Editing a minibinder against ketohydroxyglutarate aldolase

The target is ketohydroxyglutarate aldolase from Mycobacteriaceae. Its site is a patch of strands and neighboring loops, mixing nonpolar, polar and charged residues.

Target sequence: MTAQRVTVTIEERDFDGTVAALRAAGMAGMQVHREIGVVSGDIANAAALVDIPGVMVVEPEGRTHIAPPNAGIQ

Starting binder, 83 residues: SPADWEEVFRENPEMAEIMQSVIRSILDDESPSEEDLRRVAEVYRRYSKEEILEMFDYLPGIDAPAMEERLFDKIMELIEEAQ

Predicted complex (target, then binder):
């Protein structure tokens, strides 16, 4: 089973503690967006993350996008 | 009714660029410029929350619906702080 990239929405109360728990659960390549309480990263078993205290939502990364005409998406 | 964001962005590419600039700043834990926040405030005034959340589906770097909600709230907070 290969890792998949996910986006995790975290409760404000103990953001740092929850990030540490995500890392301990094996999340790698983490990008932490503190201002909005979101962490993205790679995990082999995303379902295991939903039980971590402080995790509100776990979502697979990847969405339907229609790039703006002059945006630097490419 | 949701806005036709593909057409809006095609006709107003500067709007998409300003939205992306503000979003990128937030995702990098940086402060957006006051001028860009004023321009985004006009977008927030013109469109409903539901329409703006739909617009986020057309912008890069926003990878999940719950993230869209958090981003919407943060931008609103910054707009209110900038007055």
């Amino acid at each position: 089973m290969t890792a998949q990239r996910v986006t995790v929405t975290i409760e404000e109360r103990d953001f740092d503690g929850t990030v540490a728990a995500l890392r301990a659960a094996g999340m790698a390549g983490m990008q932490v967006h503190r201002e909005i309480g979101v962490v993205s990263g790679d995990i082999a078993n995303a379902a295991a993350l939903v039980d971590i205290p402080g995790v509100m939502v776990v979502e697979p990364e990847g969405r339907t996008h229609i790039a703006p005409p002059n945006a630097g998406i490419q | 009714s949701p806005a036709d964001w593909e057409e809006v962005f095609r006709e107003n590419p500067e709007m998409a660029e300003i939205m992306q600039s503000v979003i990128r700043s937030i995702l990098d834990d940086e402060s957006p410029s006051e001028e860009d926040l004023r321009r985004v405030a006009e977008v927030y005034r013109r469109y409903s929350k539901e329409e703006i959340l739909e617009m986020f589906d057309y912008l890069p770097g926003i990878d999940a619906p719950a993230m869209e909600e958090r981003l919407f709230d943060k931008i609103m907070e910054l707009i209110e702080e900038a007055q």

All structures and binding outcomes here come from computed predictions, not measurements. Each step edits the parent, the best design so far. Target residues are always marked as such, and all others belong to the binder.

Q: Step 1 combines Ile26Glu, Asp57Pro, Leu59Ile and Asp63Asn. Ile26 in helix 2 grazes target Glu35 and Ile36, while Asp57 in helix 4 forms a salt bridge with target Arg63. Asp57 and loop residue Leu59 make backbone hydrogen bonds to target His65, and Asp63 rests against target Glu61. Is this variant predicted to bind more strongly than the parent?

A: No, more weakly, and it has no reliable placement on the target. Proline removes a charge and can distort a helix, but any of the edits could be responsible.

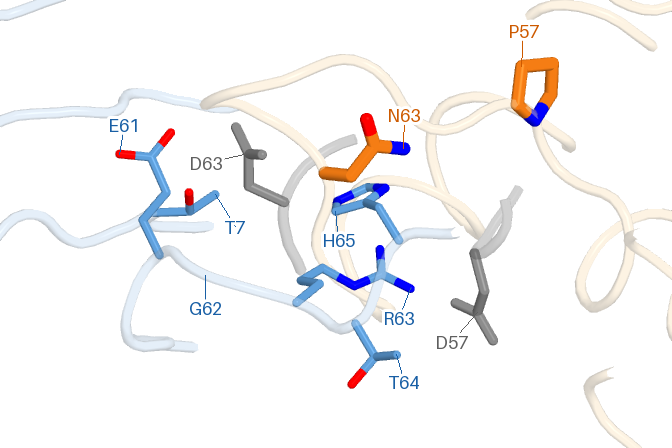
Asp63Asn and Asp57Pro, overlaid on the parent's pose near target Glu61, Arg63 and His65, with old side chains gray, new ones orange and target residues blue. In every panel, a dashed line is a polar contact in that particular model; the description keeps to bonds found in a majority of the models.

Q: Step 2 makes Asp63Val alone. This loop aspartate lies against target Glu61, bringing like charges together. Does the edit make a better binder in the model?

A: No, a worse one, with an uncertain pose. Removing the apparent repulsion is evidently not enough, and the contacts do not explain the loss.

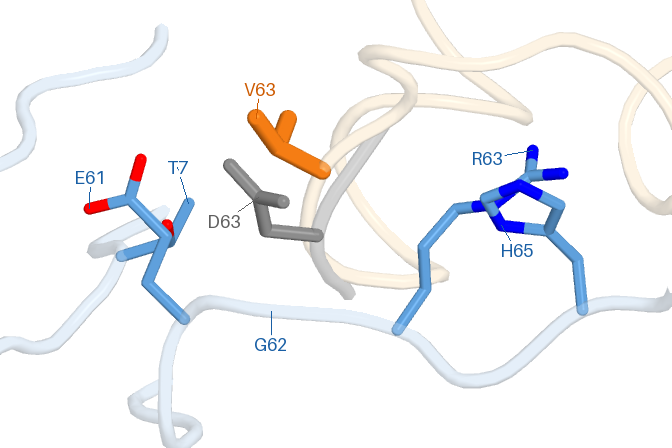
Asp63Val near target Glu61, Gly62 and Arg63.

Q: Step 3 makes Asp29Gln, Tyr58Trp, Asp63Lys and Met67Trp. Loop residue Asp29 hydrogen-bonds to the backbone of target Arg34 and Glu35, Tyr58 in helix 4 touches target Ile66, and Asp63 meets target Glu61. Met67 in helix 5 nestles against target Thr7, Ile36 and Val38. Would predicted binding suffer?

A: Yes, severely, and no dependable complex emerges. Tryptophan may be too bulky for the space that flexible methionine fills, though its effect is not isolated.

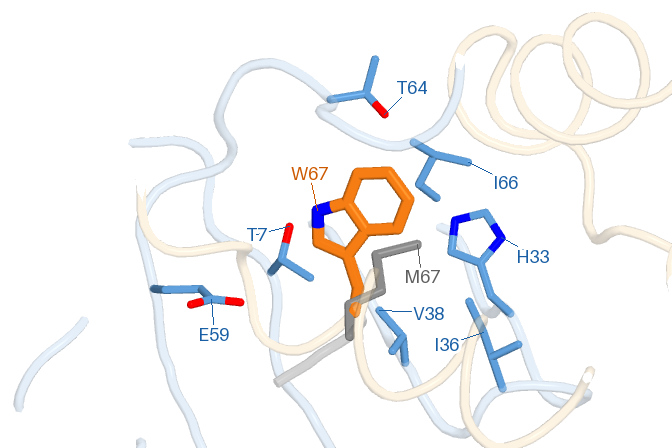
Met67Trp among target Thr7, His33, Ile36 and Val38.

Q: Step 4 makes Gln20Asn in helix 2, where glutamine only brushes target Ala71 and Ile73. Is this variant a stronger predicted binder than the parent?

A: Yes, stronger, and it becomes the parent. The shorter amide has no lasting target contact, and Pro60 loses its packing against target Ile73, so the contacts leave the gain unexplained.

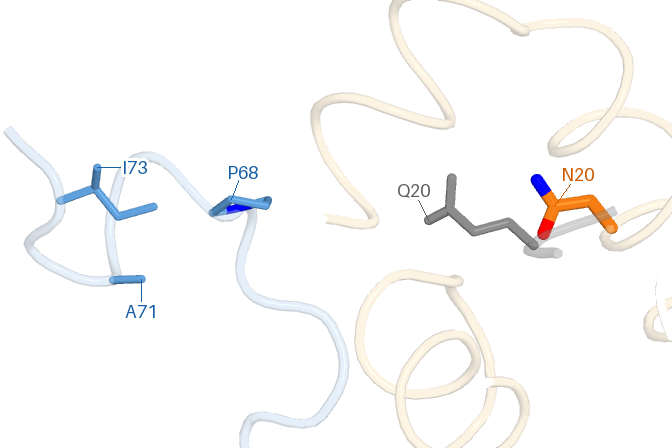
Gln20Asn with target Pro68, Ala71 and Ile73.

Q: Step 5 makes Glu6Leu, Tyr58Asn, Met67Arg and Arg70Pro. Glu6 in helix 1 skims target Pro68 and Pro69, and Tyr58 now lacks a stable contact. Met67 packs against target Thr7, Ile36 and Val38. Arg70 lies on target Thr9 and Ile36 and hydrogen-bonds to the backbone of target Ile10, Ile36 and Gly37. Are these edits expected to make a better binder?

A: No, a far worse one that cannot be placed with confidence. Plausibly, Arg67 brings charge into a nonpolar patch, while Pro70 removes hydrogen bonds and disrupts helix 5.

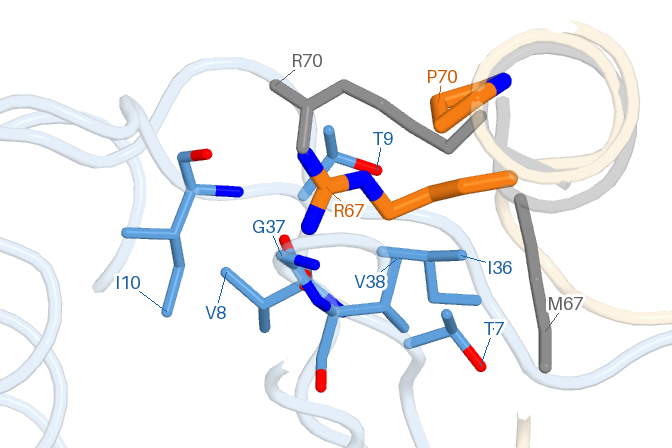
Met67Arg and Arg70Pro, overlaid on the parent's pose near target Ile10, Ile36, Gly37 and Val38.

Q: Step 6 makes Leu27Asn, Tyr58Glu, Leu59Ser and Ala64Ser. Leu27 in helix 2 meets target His33 through packing and a backbone hydrogen bond, and loop residue Ala64 touches target Thr7 and Glu59. Tyr58 and Leu59 have no regular target partners. Would modelled binding suffer?

A: Yes, greatly, and the pose is unresolved. Replacing large hydrophobic side chains with polar ones may weaken both the interface and the binder's fold, but no single edit can be blamed.

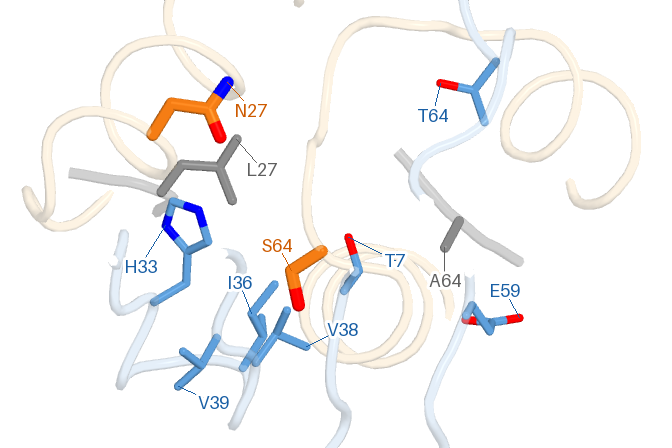
Leu27Asn and Ala64Ser, overlaid on the parent's pose near target Thr7, His33 and Glu59.

Q: Step 7 makes Glu6Met, Asp29Glu, Asp57Gly and Arg70Lys. Glu6 skims target Pro68 and Pro69, and Asp57 now only grazes target His65 and Ile66. Asp29 bonds to the target backbone at Glu35, and Arg70 does so at target Ile10, Ile36 and Gly37. Is this variant predicted to be a stronger binder?

A: No, a weaker one. Met6 gains packing against target Pro68 and Pro69, but Glu29 and Lys70 merely rest on target Glu35 and Ile36, respectively, and Met67 leaves target Thr7. The lost hydrogen bonds probably matter, since lysine cannot reproduce arginine's broad array of donors.

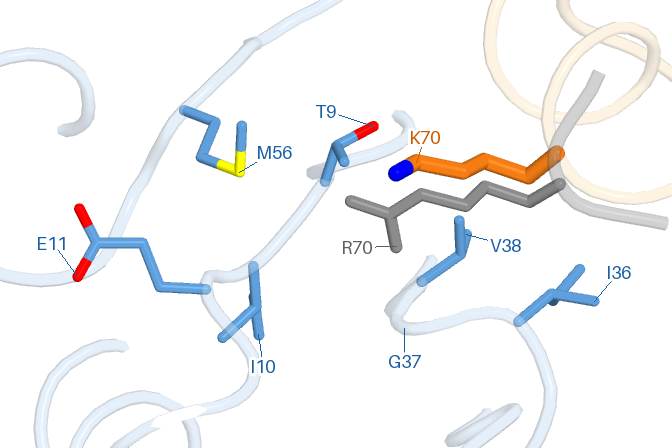
Arg70Lys beside target Thr9, Ile10, Ile36 and Gly37.

Q: Step 8 makes Asp29Asn, Glu54Asp, Asp57Gly and Leu59Phe. Asp29 touches target Arg34 and bonds to the backbone of target Glu35, close to that residue's negative charge. Asp57 grazes target His65 and Ile66, while Glu54 in helix 4 and Leu59 lack stable contacts. Do these edits make a better predicted binder?

A: Yes, they do, and all four carry forward. Asn29 hydrogen-bonds to the backbone of target Val32, Arg34 and Glu35, while the other new residues make little or no contact. A neutral amide likely helps by easing repulsion and donating hydrogen bonds, although it is not tested alone.

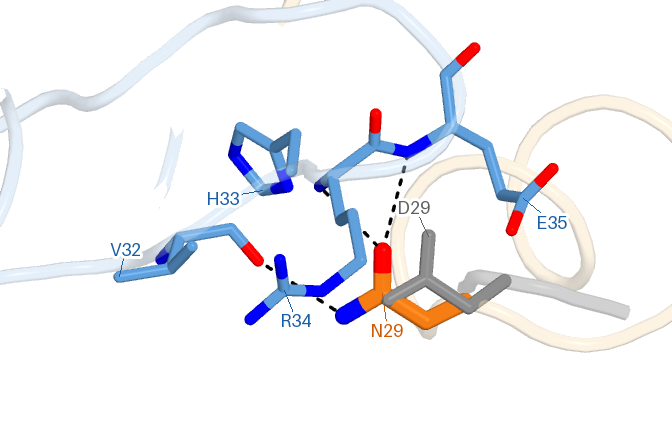
Asp29Asn beside target Val32, His33, Arg34 and Glu35.

Q: Step 9 tries Asp63Val on this parent, where Asp63 still presses against the similarly charged target Glu61. Would computed binding suffer?

A: Yes, sharply. The variant finds no convincing pose, and the contacts again offer no reason.

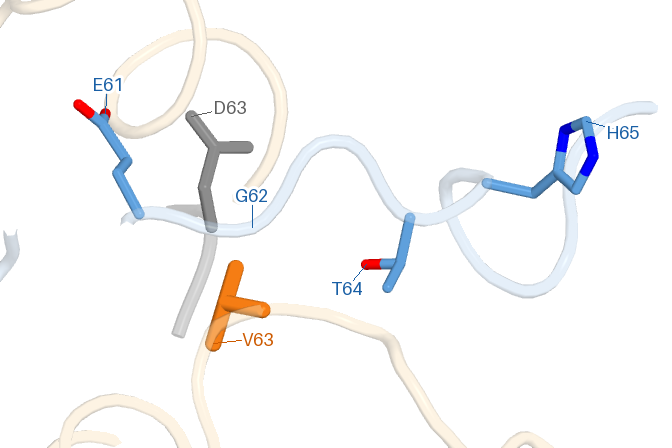
Asp63Val with target Glu61, Gly62, Thr64 and His65.

Q: Step 10 makes Ile26Val in helix 2, where isoleucine lightly touches target Glu35 and Ile36. Is this variant a stronger binder in the model?

A: No, it is about equivalent, so the parent stays. Valine keeps the same light touch, and Asn29 gains packing against target Arg34. Isoleucine's extra carbon seems to contribute little.

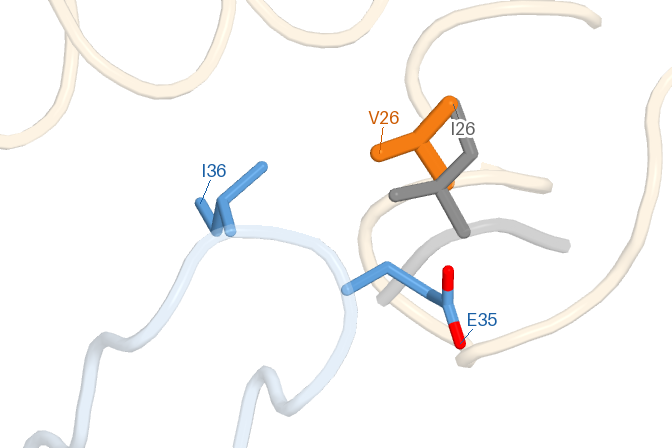
Ile26Val next to target Glu35 and Ile36.

Q: Step 11 makes Phe9Leu, Glu17Arg, Asp63Val and Ala64Ser. Phe9 in helix 1 and Glu17 in helix 2 have no persistent target contacts. Asp63 lies against target Glu61, and Ala64 against target Thr7 and Glu59. Are these edits predicted to make a better binder?

A: Yes, they are, and all four join the parent. Val63 packs against target Glu61 without repulsion, and its backbone hydrogen-bonds to that of target Gly62. Ser64 keeps alanine's packing and adds hydrogen bonds to target Thr7 and Glu59. Leu9 and Arg17 remain unengaged. Since Asp63Val loses on its own, it may depend on the neighboring serine, though the distant edits could also contribute.

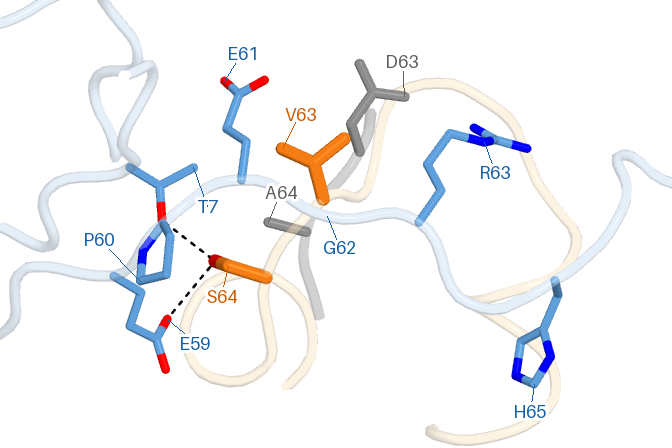
Asp63Val and Ala64Ser near target Thr7, Glu59, Glu61 and Gly62.

Q: Step 12 makes Glu68Ile in helix 5. Glu68 forms a salt bridge with target Arg63 in the starting design but has no stable target partner in the parent. Would predicted binding suffer?

A: Yes, heavily. Ile68 gains no lasting contact, Ser64 loses its bond to target Thr7, Met67 leaves target Val38, and Arg70 leaves target Thr9. The effect looks indirect, perhaps because a beta-branched side chain unsettles the helix.

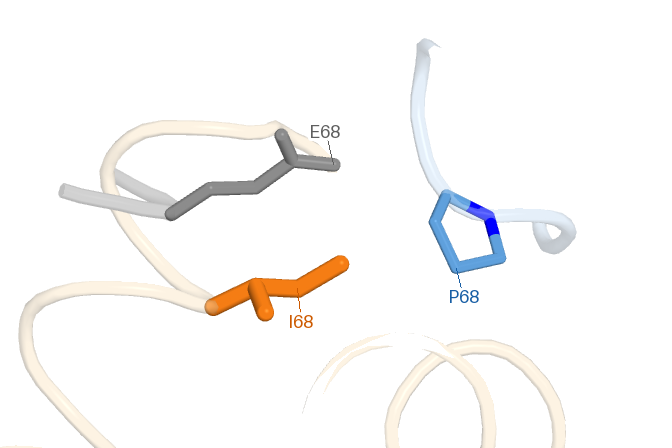
Glu68Ile with target Pro68.

Q: Step 13 makes Pro13Ile in helix 2, where proline just reaches target Ala71. Is this variant expected to bind more strongly than the parent?

A: No, far more weakly. The binder shifts, and Ile13 holds no contact. Asn29 loses its bond to the backbone of target Glu35, Ser64 its bond to target Thr7, and Arg70 its packing against target Ile36. Proline's rigidity may help set the binder's shape.

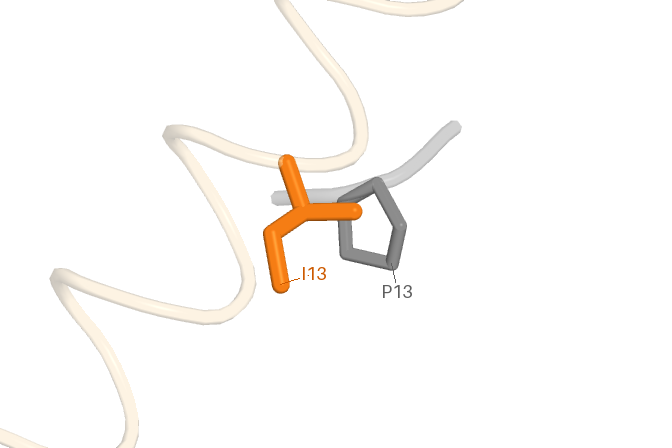
Pro13Ile, with the parent overlaid on the variant's pose and no target residue near enough to draw.

Q: Step 14 makes Tyr58Asn, Gly61Trp, Val63Tyr and Ala66Tyr. Tyr58 now rests on target His65, loop residue Gly61 brushes target Arg63, and Val63 meets target Glu61 and Gly62. Ala66 in helix 5 touches target Val57 and makes a backbone hydrogen bond to target Glu59. Do these edits make a better modelled binder?

A: No, a much worse one, without a trustworthy pose. Large rings probably crowd a stretch where the backbones approach closely, though the edits cannot be separated.

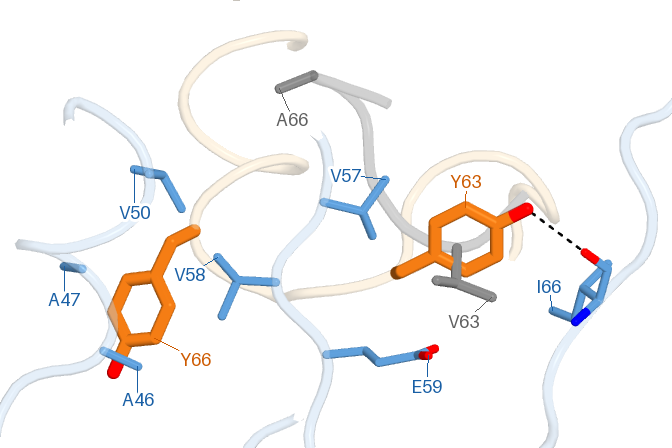
Val63Tyr and Ala66Tyr with target Val57, Val58, Glu59 and Ile66.

Q: Step 15 makes Asp54Glu, Phe59Leu and Val63Asp, all reversions, plus Glu80Arg in helix 5. Asp54 now hydrogen-bonds to target His65, Phe59 grazes target Arg63, Val63 meets target Glu61 and Gly62, and Glu80 has no regular contact. Would computed binding suffer?

A: Yes, by a wide margin. Glu54, Leu59 and Arg80 hold no contacts, and Asp63 brings negative charge back beside target Glu61 without bonding to target Gly62. Ser64 loses its bond to target Thr7, while Met67 and Arg70 slip off target His33 and Thr9, respectively. Repulsion and lost hydrogen bonds may together loosen the interface.

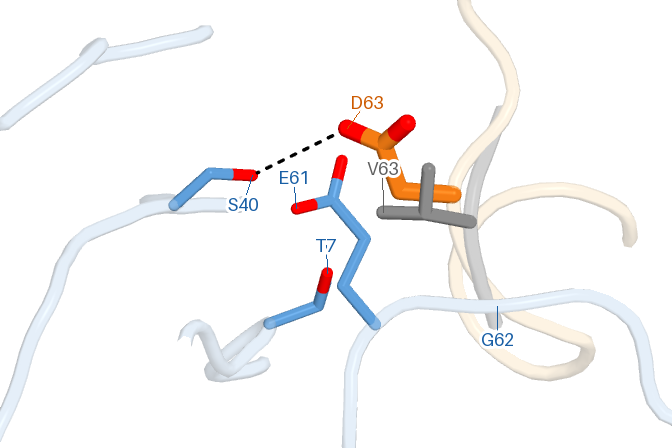
Val63Asp near target Thr7, Glu61 and Gly62, with the parent overlaid on the variant's pose.

Q: Step 16 makes Tyr58Met in helix 4, where the tyrosine lies against target His65. Is this variant a stronger predicted binder than the parent?

A: No, far weaker, and its placement is uncertain. A flexible methionine probably cannot replace a flat ring packed against histidine.

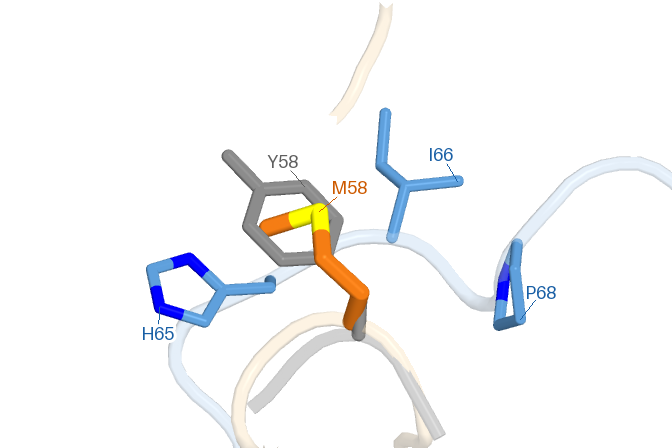
Tyr58Met, overlaid on the parent's pose near target His65, Ile66 and Pro68.

The best design comes from step 11 and is predicted to bind far better than the start. It carries Phe9Leu, Glu17Arg, Gln20Asn, Asp29Asn, Glu54Asp, Asp57Gly, Leu59Phe, Asp63Val and Ala64Ser.

Final sequence: SPADWEEVLRENPEMARIMNSVIRSILDNESPSEEDLRRVAEVYRRYSKEEILDMFGYFPGIVSPAMEERLFDKIMELIEEAQ

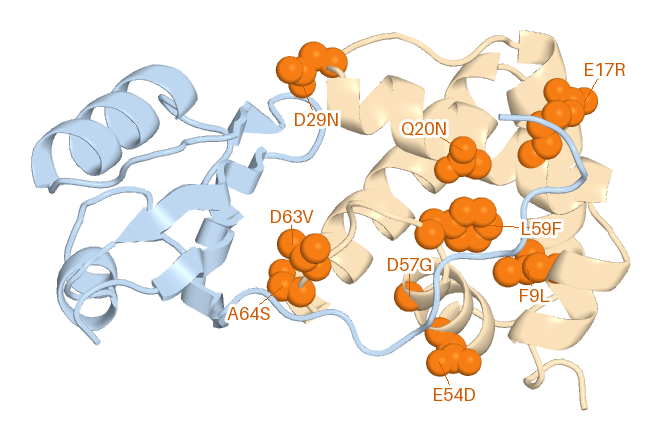
The final complex, with the target pale blue, the binder pale orange and side chains that differ from the start as orange spheres.

The predictions favor a binder that covers target His33, Ile36 and Val38 with nonpolar Leu27 and Met67, and reaches the nearby target backbone with hydrogen-bond donors, neutral Asn29 and long Arg70. Lys74, never edited, supplies a positive partner for target Glu35. Along target Val57 to His65, they favor small Ala66, the hydroxyl of Ser64 together with uncharged Val63, short polar Asp54 and aromatic Tyr58.

They disfavor valine at 63 on its own, and isoleucine in place of Pro13 or Glu68, even though these two hardly touch the target. With less certainty, because the edits come in groups, they also argue against replacing Arg70, putting charge or a large ring at 67, and crowding positions 61, 63 and 66.